# Mutating a minibinder against a Dictyobacter N-acetyltransferase domain-containing protein

The target is an N-acetyltransferase domain-containing protein from Dictyobacter.

Target sequence: MPDLIFSPLDAEEYSRYQDWFHDPELSRRINYPDTVWFNYITTSPHVYTWMIYADVGPLGVIQFEKDHGRACFSIAVNPRLRGQGYGKLMMRAFLNRPEVQEVACLHAGVEYDNQPSMRCLQAVGFTMLNPVPDEHGFIEFIYTANAAPPGASQTEAYTA

Starting binder: NEIEEIFEEVDEILEEMIDELDEFLEEIDEVEDPKIKKKLEVLFKMLVYALADLYFDFYEIKDEYEGFDESPNPPLMRFPRWMRKKLRR

The predicted pose of the binder on its target:
Amino acid sequence: MPDLIFSPLDAEEYSRYQDWFHDPELSRRINYPDTVWFNYITTSPHVYTWMIYADVGPLGVIQFEKDHGRACFSIAVNPRLRGQGYGKLMMRAFLNRPEVQEVACLHAGVEYDNQPSMRCLQAVGFTMLNPVPDEHGFIEFIYTANAAPPGASQTEAYTA
Amino acid sequence: NEIEEIFEEVDEILEEMIDELDEFLEEIDEVEDPKIKKKLEVLFKMLVYALADLYFDFYEIKDEYEGFDESPNPPLMRFPRWMRKKLRR
Repeated sequence: MPDLIFSPLDAEEYSRYQDWFHDPELSRRINYPDTVWFNYITTSPHVYTWMIYADVGPLGVIQFEKDHGRACFSIAVNPRLRGQGYGKLMMRAFLNRPEVQEVACLHAGVEYDNQPSMRCLQAVGFTMLNPVPDEHGFIEFIYTANAAPPGASQTEAYTA
Repeated sequence: NEIEEIFEEVDEILEEMIDELDEFLEEIDEVEDPKIKKKLEVLFKMLVYALADLYFDFYEIKDEYEGFDESPNPPLMRFPRWMRKKLRR
């Protein structure tokens, strides 16, 4: 079992995260993390932002925003590690965090042309809420906490 | 009753502010001077993040008061998502 370390994004991680934005795909999907953003994520009590580490180094960044029983989030995979399954690994660890288990459901918007992100979310248990993109090109995915009881087959127990 | 009316009024104010920010972003897109446009985009970001904190703080107050009355889940905070999209150039 890989051990992942969720480190709150501080000044050192912030600089490292900014360097990833030389990557055109990341820059196309996520706004540049400028100082206005950094002030927001470090001072707002409902926002949890982590850089996630494994033995290979930093895997990515997750920004998680709680809203009294609901939450939304974004995930950025280290561009040098894209396409190696680390998105799913990070998502599984994220979903097991105590802060995340406190909410009834999670929301994520994925741009309609971002198939790798959609596949990643579906693989870890998110479902597409509406297949028609919204006015900004986003398709909404939702994850409902405790969708399957412990010890039950995820699909066979519910479909039988 | 009187407190619930105040909460409804604050709800309306916050929703109106969200609508005004949507309009402000469209107006920023029409600004031709690139130096001024960039400064307005920074201001827009500051306003959006401040509003996100205000929205959260207000729902915390409502939960404290209505915790006896049990409110359903609050509305999903969505403008960080659309802000990510709308601020990319």

None of these binders has been made or tested, so all structures and binding effects are predictions.

## Helices 2 and 3 along the target

Round 1 puts glutamine in place of Leu87, in the binder's helix 3, and is predicted to be very harmful. The leucine only grazes target Asn31, yet without it the binder cannot be placed reliably. So light a contact does not explain the loss. The starting binder remains the working design.

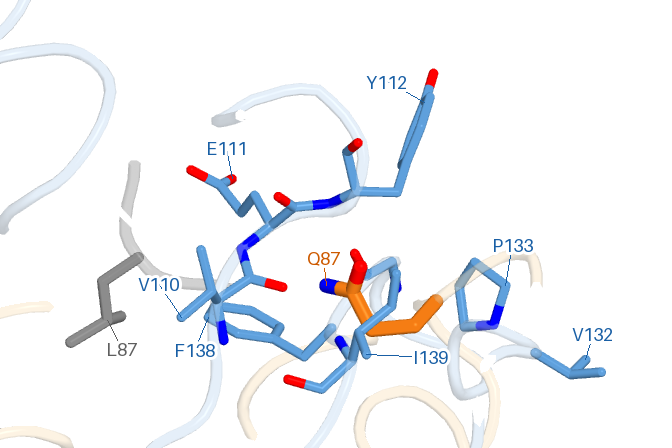
Glutamine (orange, new) in place of Leu87 (gray, old), overlaid on the earlier pose, with target residues in blue, including Glu111, Tyr112 and Phe138. Here and below, any dashes link polar atoms that lie close in one sampled model; the description keeps to bonds found in a majority of the models.

Asparagine in place of Tyr59 (helix 2) and serine in place of Arg81 (helix 3) make up round 2, which is predicted to be harmless. The binder shifts, and Asn59 hydrogen-bonds to target Asp67 and rests against target His68, which the tyrosine only brushed. His68 also gains a hydrogen bond from binder Asp63 but loses binder Phe56, while position 81 stays peripheral. With no net gain, neither mutation is kept.

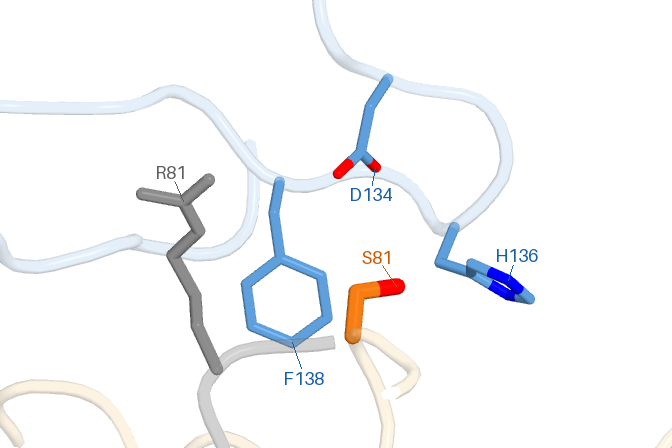
Serine in place of Arg81 near target Asp134, His136 and Phe138, with the old binder overlaid on the new pose.

In round 3, isoleucine in place of Val42 is predicted to be neutral. Both of these branched hydrophobic side chains just reach target Val36 from helix 2, so the extra carbon appears to add little. Valine stays.

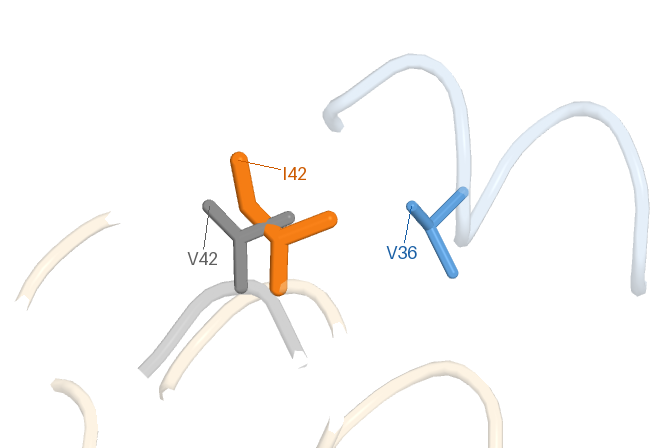
Isoleucine in place of Val42, beside target Val36.

## The middle of helix 2 and the approach to helix 3

Round 4 combines glutamate in place of Asp53, tyrosine in place of Phe56 and glutamate in place of Arg84. The set is predicted to be harmless, though no improvement, and is dropped. The longer acid at 53 still lies against target Tyr40 and hydrogen-bonds to target Ser44. Binder Tyr56 adds target Asp67 to its histidine neighbors, and Glu84 in helix 3 settles against target Asn31, but the shifted pose separates binder Ala52 from Tyr40.

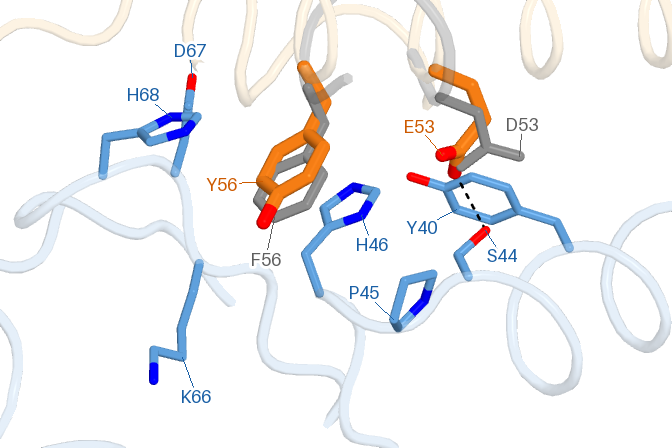
Tyrosine in place of Phe56 and glutamate in place of Asp53, with target Tyr40, Ser44, His46, Asp67 and His68.

Round 5 again puts tyrosine in place of Phe56, now with tyrosine in place of Asp53, and the pair is predicted to be harmful. No dependable pose emerges. Since Tyr56 is tolerated in round 4, suspicion falls on position 53, where a bulky ring may be unable to reproduce the small acid's hydrogen bond to target Ser44.

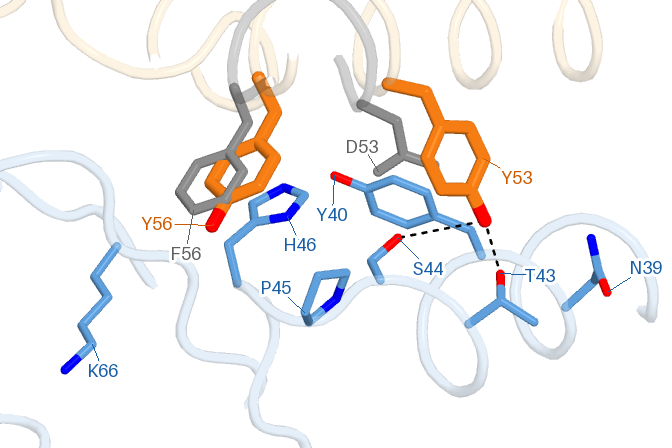
Tyrosines in place of Phe56 and Asp53, near target Tyr40, Ser44 and His46.

Tryptophan in place of Tyr49, with arginine in place of Pro75, is predicted to be severely harmful in round 6. In the working design, Tyr49 sits against a hydrophobic patch on a target helix, formed by Val36, Trp37 and Tyr40, while Pro75 in helix 3 only skims target Asp67. The variant's placement is uncertain. The larger ring may fit the patch poorly, but losing the rigid proline could also matter.

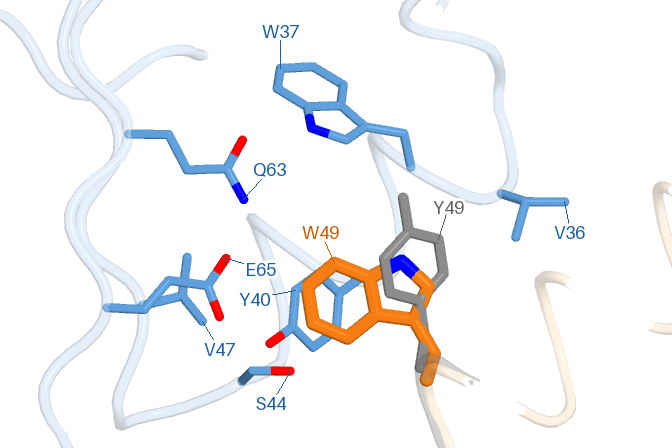
Tryptophan in place of Tyr49, overlaid on the earlier pose, with target residues including Val36, Trp37 and Tyr40.

Round 7 pairs tryptophan in place of Tyr49 with alanine in place of Met83, and it too is predicted to be very harmful. Again there is no trustworthy pose. Binder Met83 meets target Asn31 through a backbone hydrogen bond, which alanine could in principle preserve. That makes the shared tryptophan the likelier cause, although neither round isolates it.

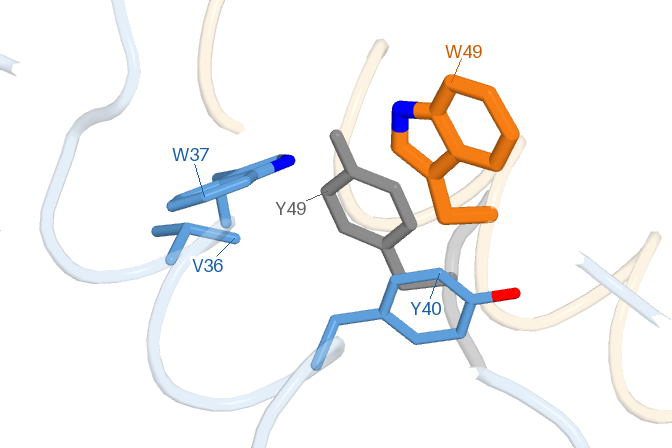
Tryptophan in place of Tyr49, laid onto the earlier pose beside target Val36, Trp37 and Tyr40.

Round 8 brings asparagine in place of Asp53, proline in place of Asn73 and methionine in place of Arg84. Together they are predicted to be helpful, and all enter the working design. Asn53 keeps the hydrogen bond to target Ser44 but leaves Tyr40. In the loop before helix 3, Pro73 lies against target Arg70 and His107, where asparagine had no lasting contact, and Met84 closes in on target Asn31.

The pose shifts, parting binder Phe56 from target His68 and binder Lys85 from target His136. A stiffer loop and added nonpolar contact may outweigh those losses, but no single mutation can take the credit.

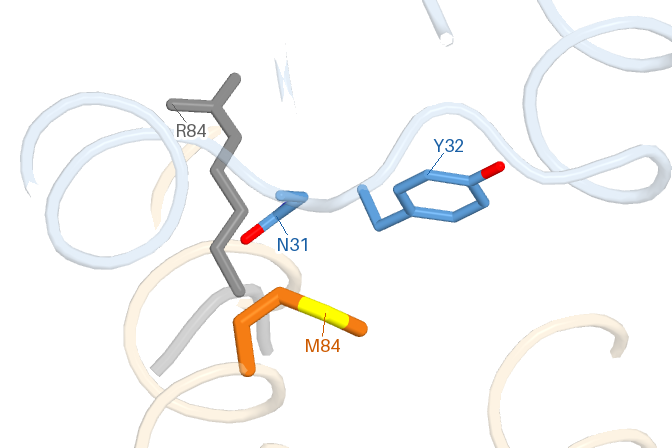
Methionine in place of Arg84 near target Asn31 and Tyr32, with the old binder overlaid on the new pose.

## The length of helix 2

For round 9, leucine in place of Tyr49 and serine in place of Asp63 are predicted to be strongly harmful. The complex has no reliable arrangement. Leucine is hydrophobic but offers no flat ring to target Trp37 and Tyr40. Serine removes an acid that sits near the like-charged target Asp67, but that acid also hydrogen-bonds to target His68, so either mutation could contribute.

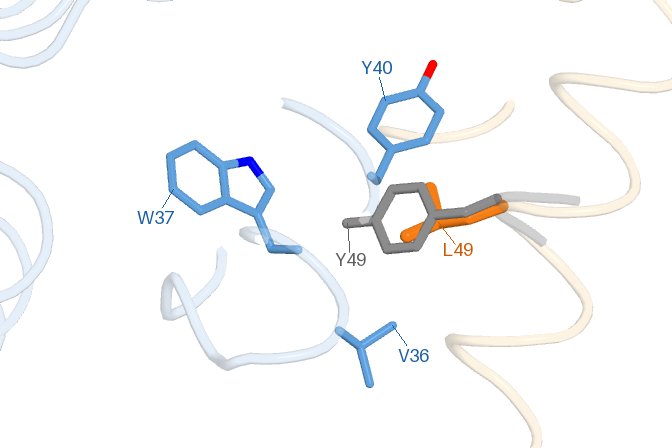
Leucine in place of Tyr49, with target Val36, Trp37 and Tyr40.

Methionine in place of Lys45 and alanine in place of Asp63, in round 10, are predicted to be harmful. Lys45 forms a salt bridge with target Asp34 and leans on Val36, whereas the uncharged methionine merely brushes target Asn31. Ala63 loses hold of target His68. As the pose shifts, binder Glu60 and Phe68 also leave that histidine, although binder Tyr59 reaches it. The lost polar pairings plausibly help position the helix.

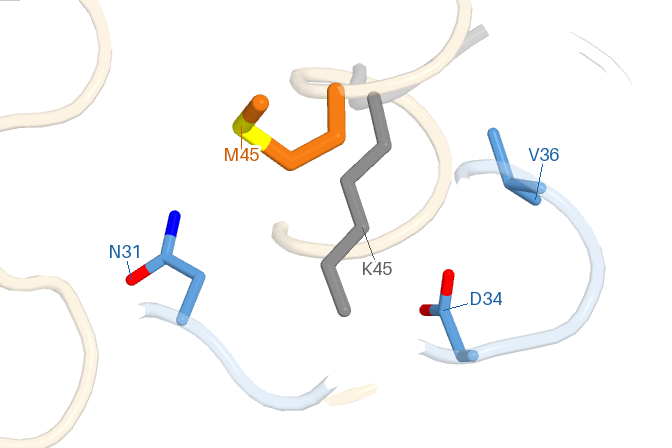
Methionine in place of Lys45, near target Asn31, Asp34 and Val36.

Round 11 tries glutamine in place of Met46, which is predicted to be harmless. Glutamine has a similar length and rests on target Val36 just as methionine does, suggesting that this contact tolerates a polar tip. The working design retains methionine.

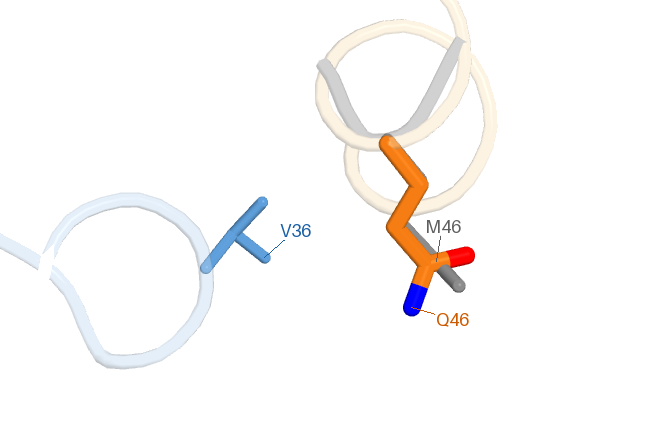
Glutamine in place of Met46, beside target Val36.

## The binder's loop and the surrounding helices

In round 12, glutamine in place of Ser71 and valine in place of Leu76 are predicted to have a neutral effect, and neither is kept. Loop position 71 only grazes target Arg70 with either side chain. Position 76, in helix 3, trades a glancing contact with target Glu65 for one with Asp67.

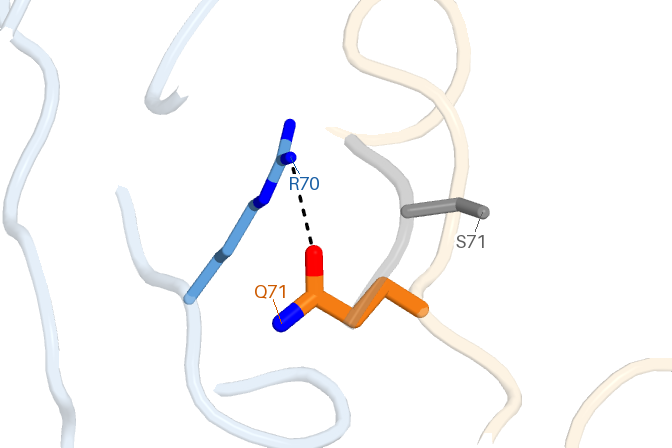
Glutamine in place of Ser71 near target Arg70, with the old binder overlaid on the new pose.

Round 13 introduces methionine in place of Val42, tyrosine in place of Pro72 and lysine in place of Arg78. The combination is predicted to be harmless but brings no gain, and is set aside. Met42 reaches target Asp34 and Val36, Lys78 forms a new salt bridge with target Glu140, and binder Pro74 meets target His107. Position 72 stays marginal, and binder Ala52 loses target Tyr40. Added contacts, even a salt bridge, need not improve predicted binding.

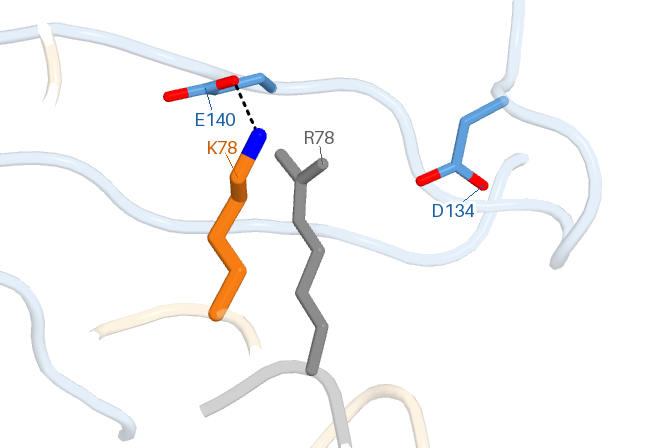
Lysine in place of Arg78, with target Asp134 and Glu140.

Histidine in place of Lys45, leucine in place of Phe56 and glutamine in place of Pro73 are predicted to be very harmful in round 14. The variant cannot be positioned with confidence. Each replaced residue has a partner on the target: Asp34 for the lysine, His46 for the phenylalanine, and Arg70 and His107 for the proline. A short, mostly uncharged histidine is probably a poor salt-bridge partner, but the effects cannot be separated.

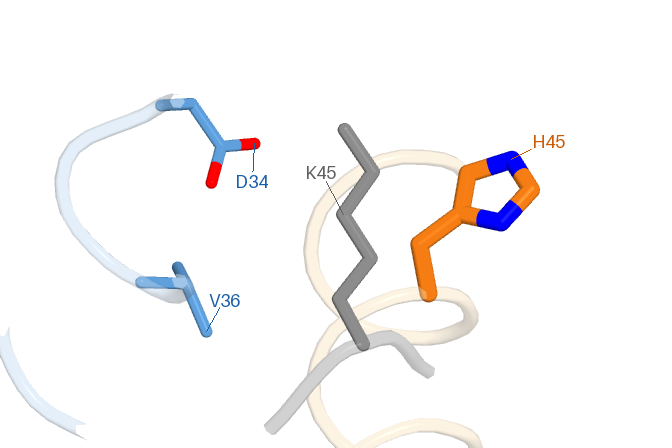
Histidine in place of Lys45, overlaid on the earlier pose near target Asp34 and Val36.

Round 15, with glycine in place of Asn53 and tryptophan in place of Tyr59, is predicted to be harmful. Glycine gives up the hydrogen bond to target Ser44 and may also loosen helix 2. The ring at 59 moves from target Asp67 and Arg70 to His68. In the altered pose, binder Ala52 leaves target Tyr40 and binder Phe68 leaves target His68.

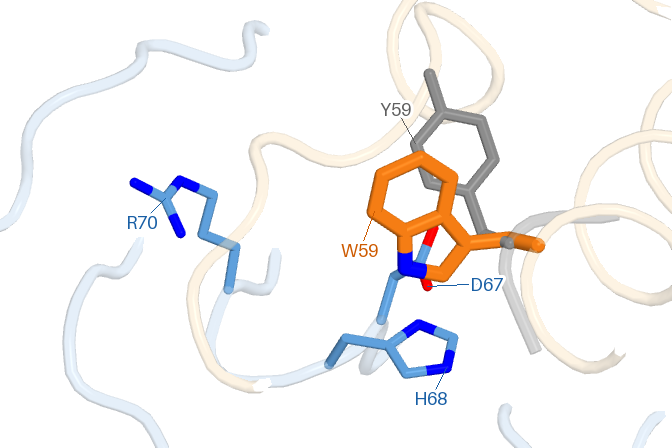
Tryptophan in place of Tyr59, with target Asp67, His68 and Arg70.

Round 16 puts alanine in place of Tyr49, asparagine in place of Pro72 and leucine in place of Pro80. This is predicted to be severely harmful, and the pose is left unresolved. The prolines have little or no target contact, though they may shape the backbone. The simplest reading is that a methyl group cannot cover target Val36, Trp37 and Tyr40 as tyrosine does.

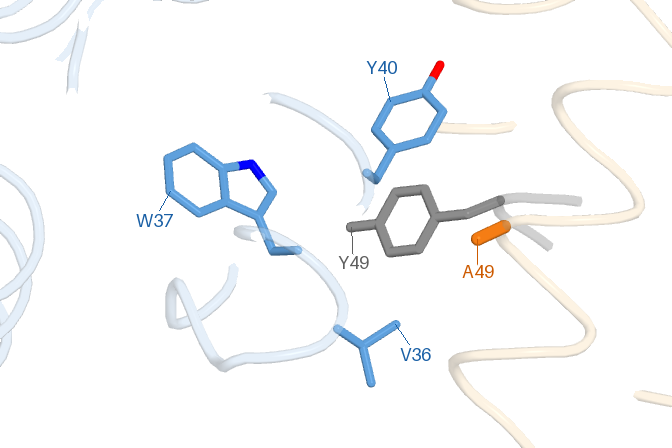
Alanine in place of Tyr49, with target Val36, Trp37 and Tyr40.

Valine in place of Phe68 and methionine in place of Pro80, in round 17, are predicted to be very helpful, and both join the working design. In the loop, position 68 keeps target Gly69 and exchanges His68 for Arg70. Met80 reaches Cys72 on a target strand, where proline had no steady partner. Methionine's flexible, nonpolar chain suits a cysteine neighbor, and removing proline may regularize helix 3.

The binder also shifts: its Phe56 gains target Glu65 and Lys66, its Arg81 forms a salt bridge with target Glu140, and its Met84 leaves target Asn31. The benefit may come from this broader reseating and cannot be assigned to either mutation alone.

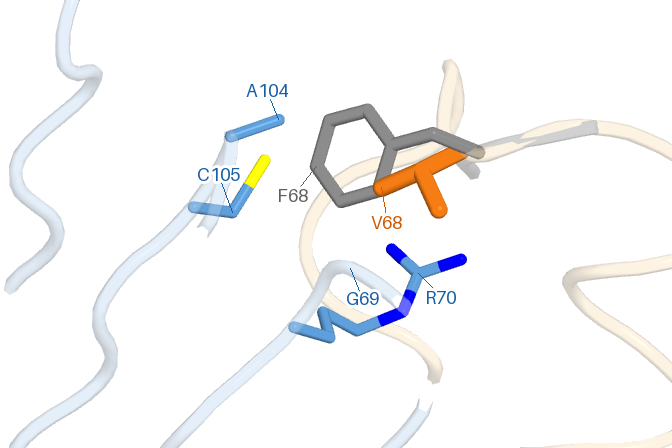
Valine in place of Phe68 near target Gly69, Arg70, Ala104 and Cys105, with the old binder overlaid on the new pose.

Round 18 puts glutamine in place of Ile18, in helix 1. It is predicted to be helpful and is carried forward. Neither side chain has a lasting target contact, yet binder Phe56, Tyr59 and Asp63 all now press against target Asp67. An indirect effect on helix 2 is possible, but the contacts do not show how it would arise.

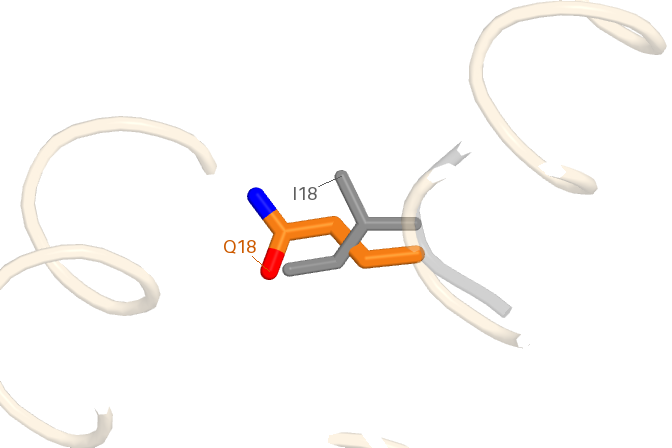
Glutamine in place of Ile18, with no target residue near enough to be shown.

## What this target wants from a binder

The best design overall carries Gln18, Asn53, Val68, Pro73, Met80 and Met84. It is predicted to bind far better than the starting binder, with a confidently modelled interface.

Final binder: NEIEEIFEEVDEILEEMQDELDEFLEEIDEVEDPKIKKKLEVLFKMLVYALANLYFDFYEIKDEYEGVDESPPPPLMRFMRWMMKKLRR

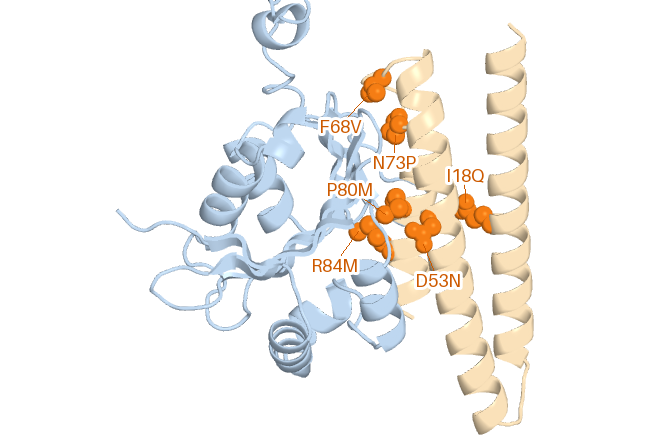
The final complex, with the target in pale blue, the binder in pale orange and side chains that differ from the start as orange spheres.

On helix 2, the predictions favor tyrosine at 49 against target Val36, Trp37 and Tyr40. Every variant with tryptophan, leucine or alanine there fares far worse, although each carries other mutations. They also favor a positive side chain at 45 for target Asp34, a hydrogen-bonding acid or amide at 53 for target Ser44, and an aromatic ring at 56 by target His46. Variants with glycine or tyrosine at 53, or without Asp63, lose ground, while positions 42 and 46 tolerate the replacements tried.

In the loop and helix 3, the predictions favor nonpolar side chains facing the target's strands, on the evidence of grouped mutations. In the final model, binder Val68 meets target Arg70 and Cys105, Pro73 meets target Leu129 and Glu140, Met80 meets target Cys72, and Met84 meets target Phe138. Positive residues complement nearby acids, with binder Arg81 pairing with target Glu140, and binder Lys85 and Arg88 with target Glu111.

The predictions also argue against treating a position with little contact as free to change. They favor glutamine over isoleucine at 18, away from the interface, but strongly favor leucine over glutamine at 87.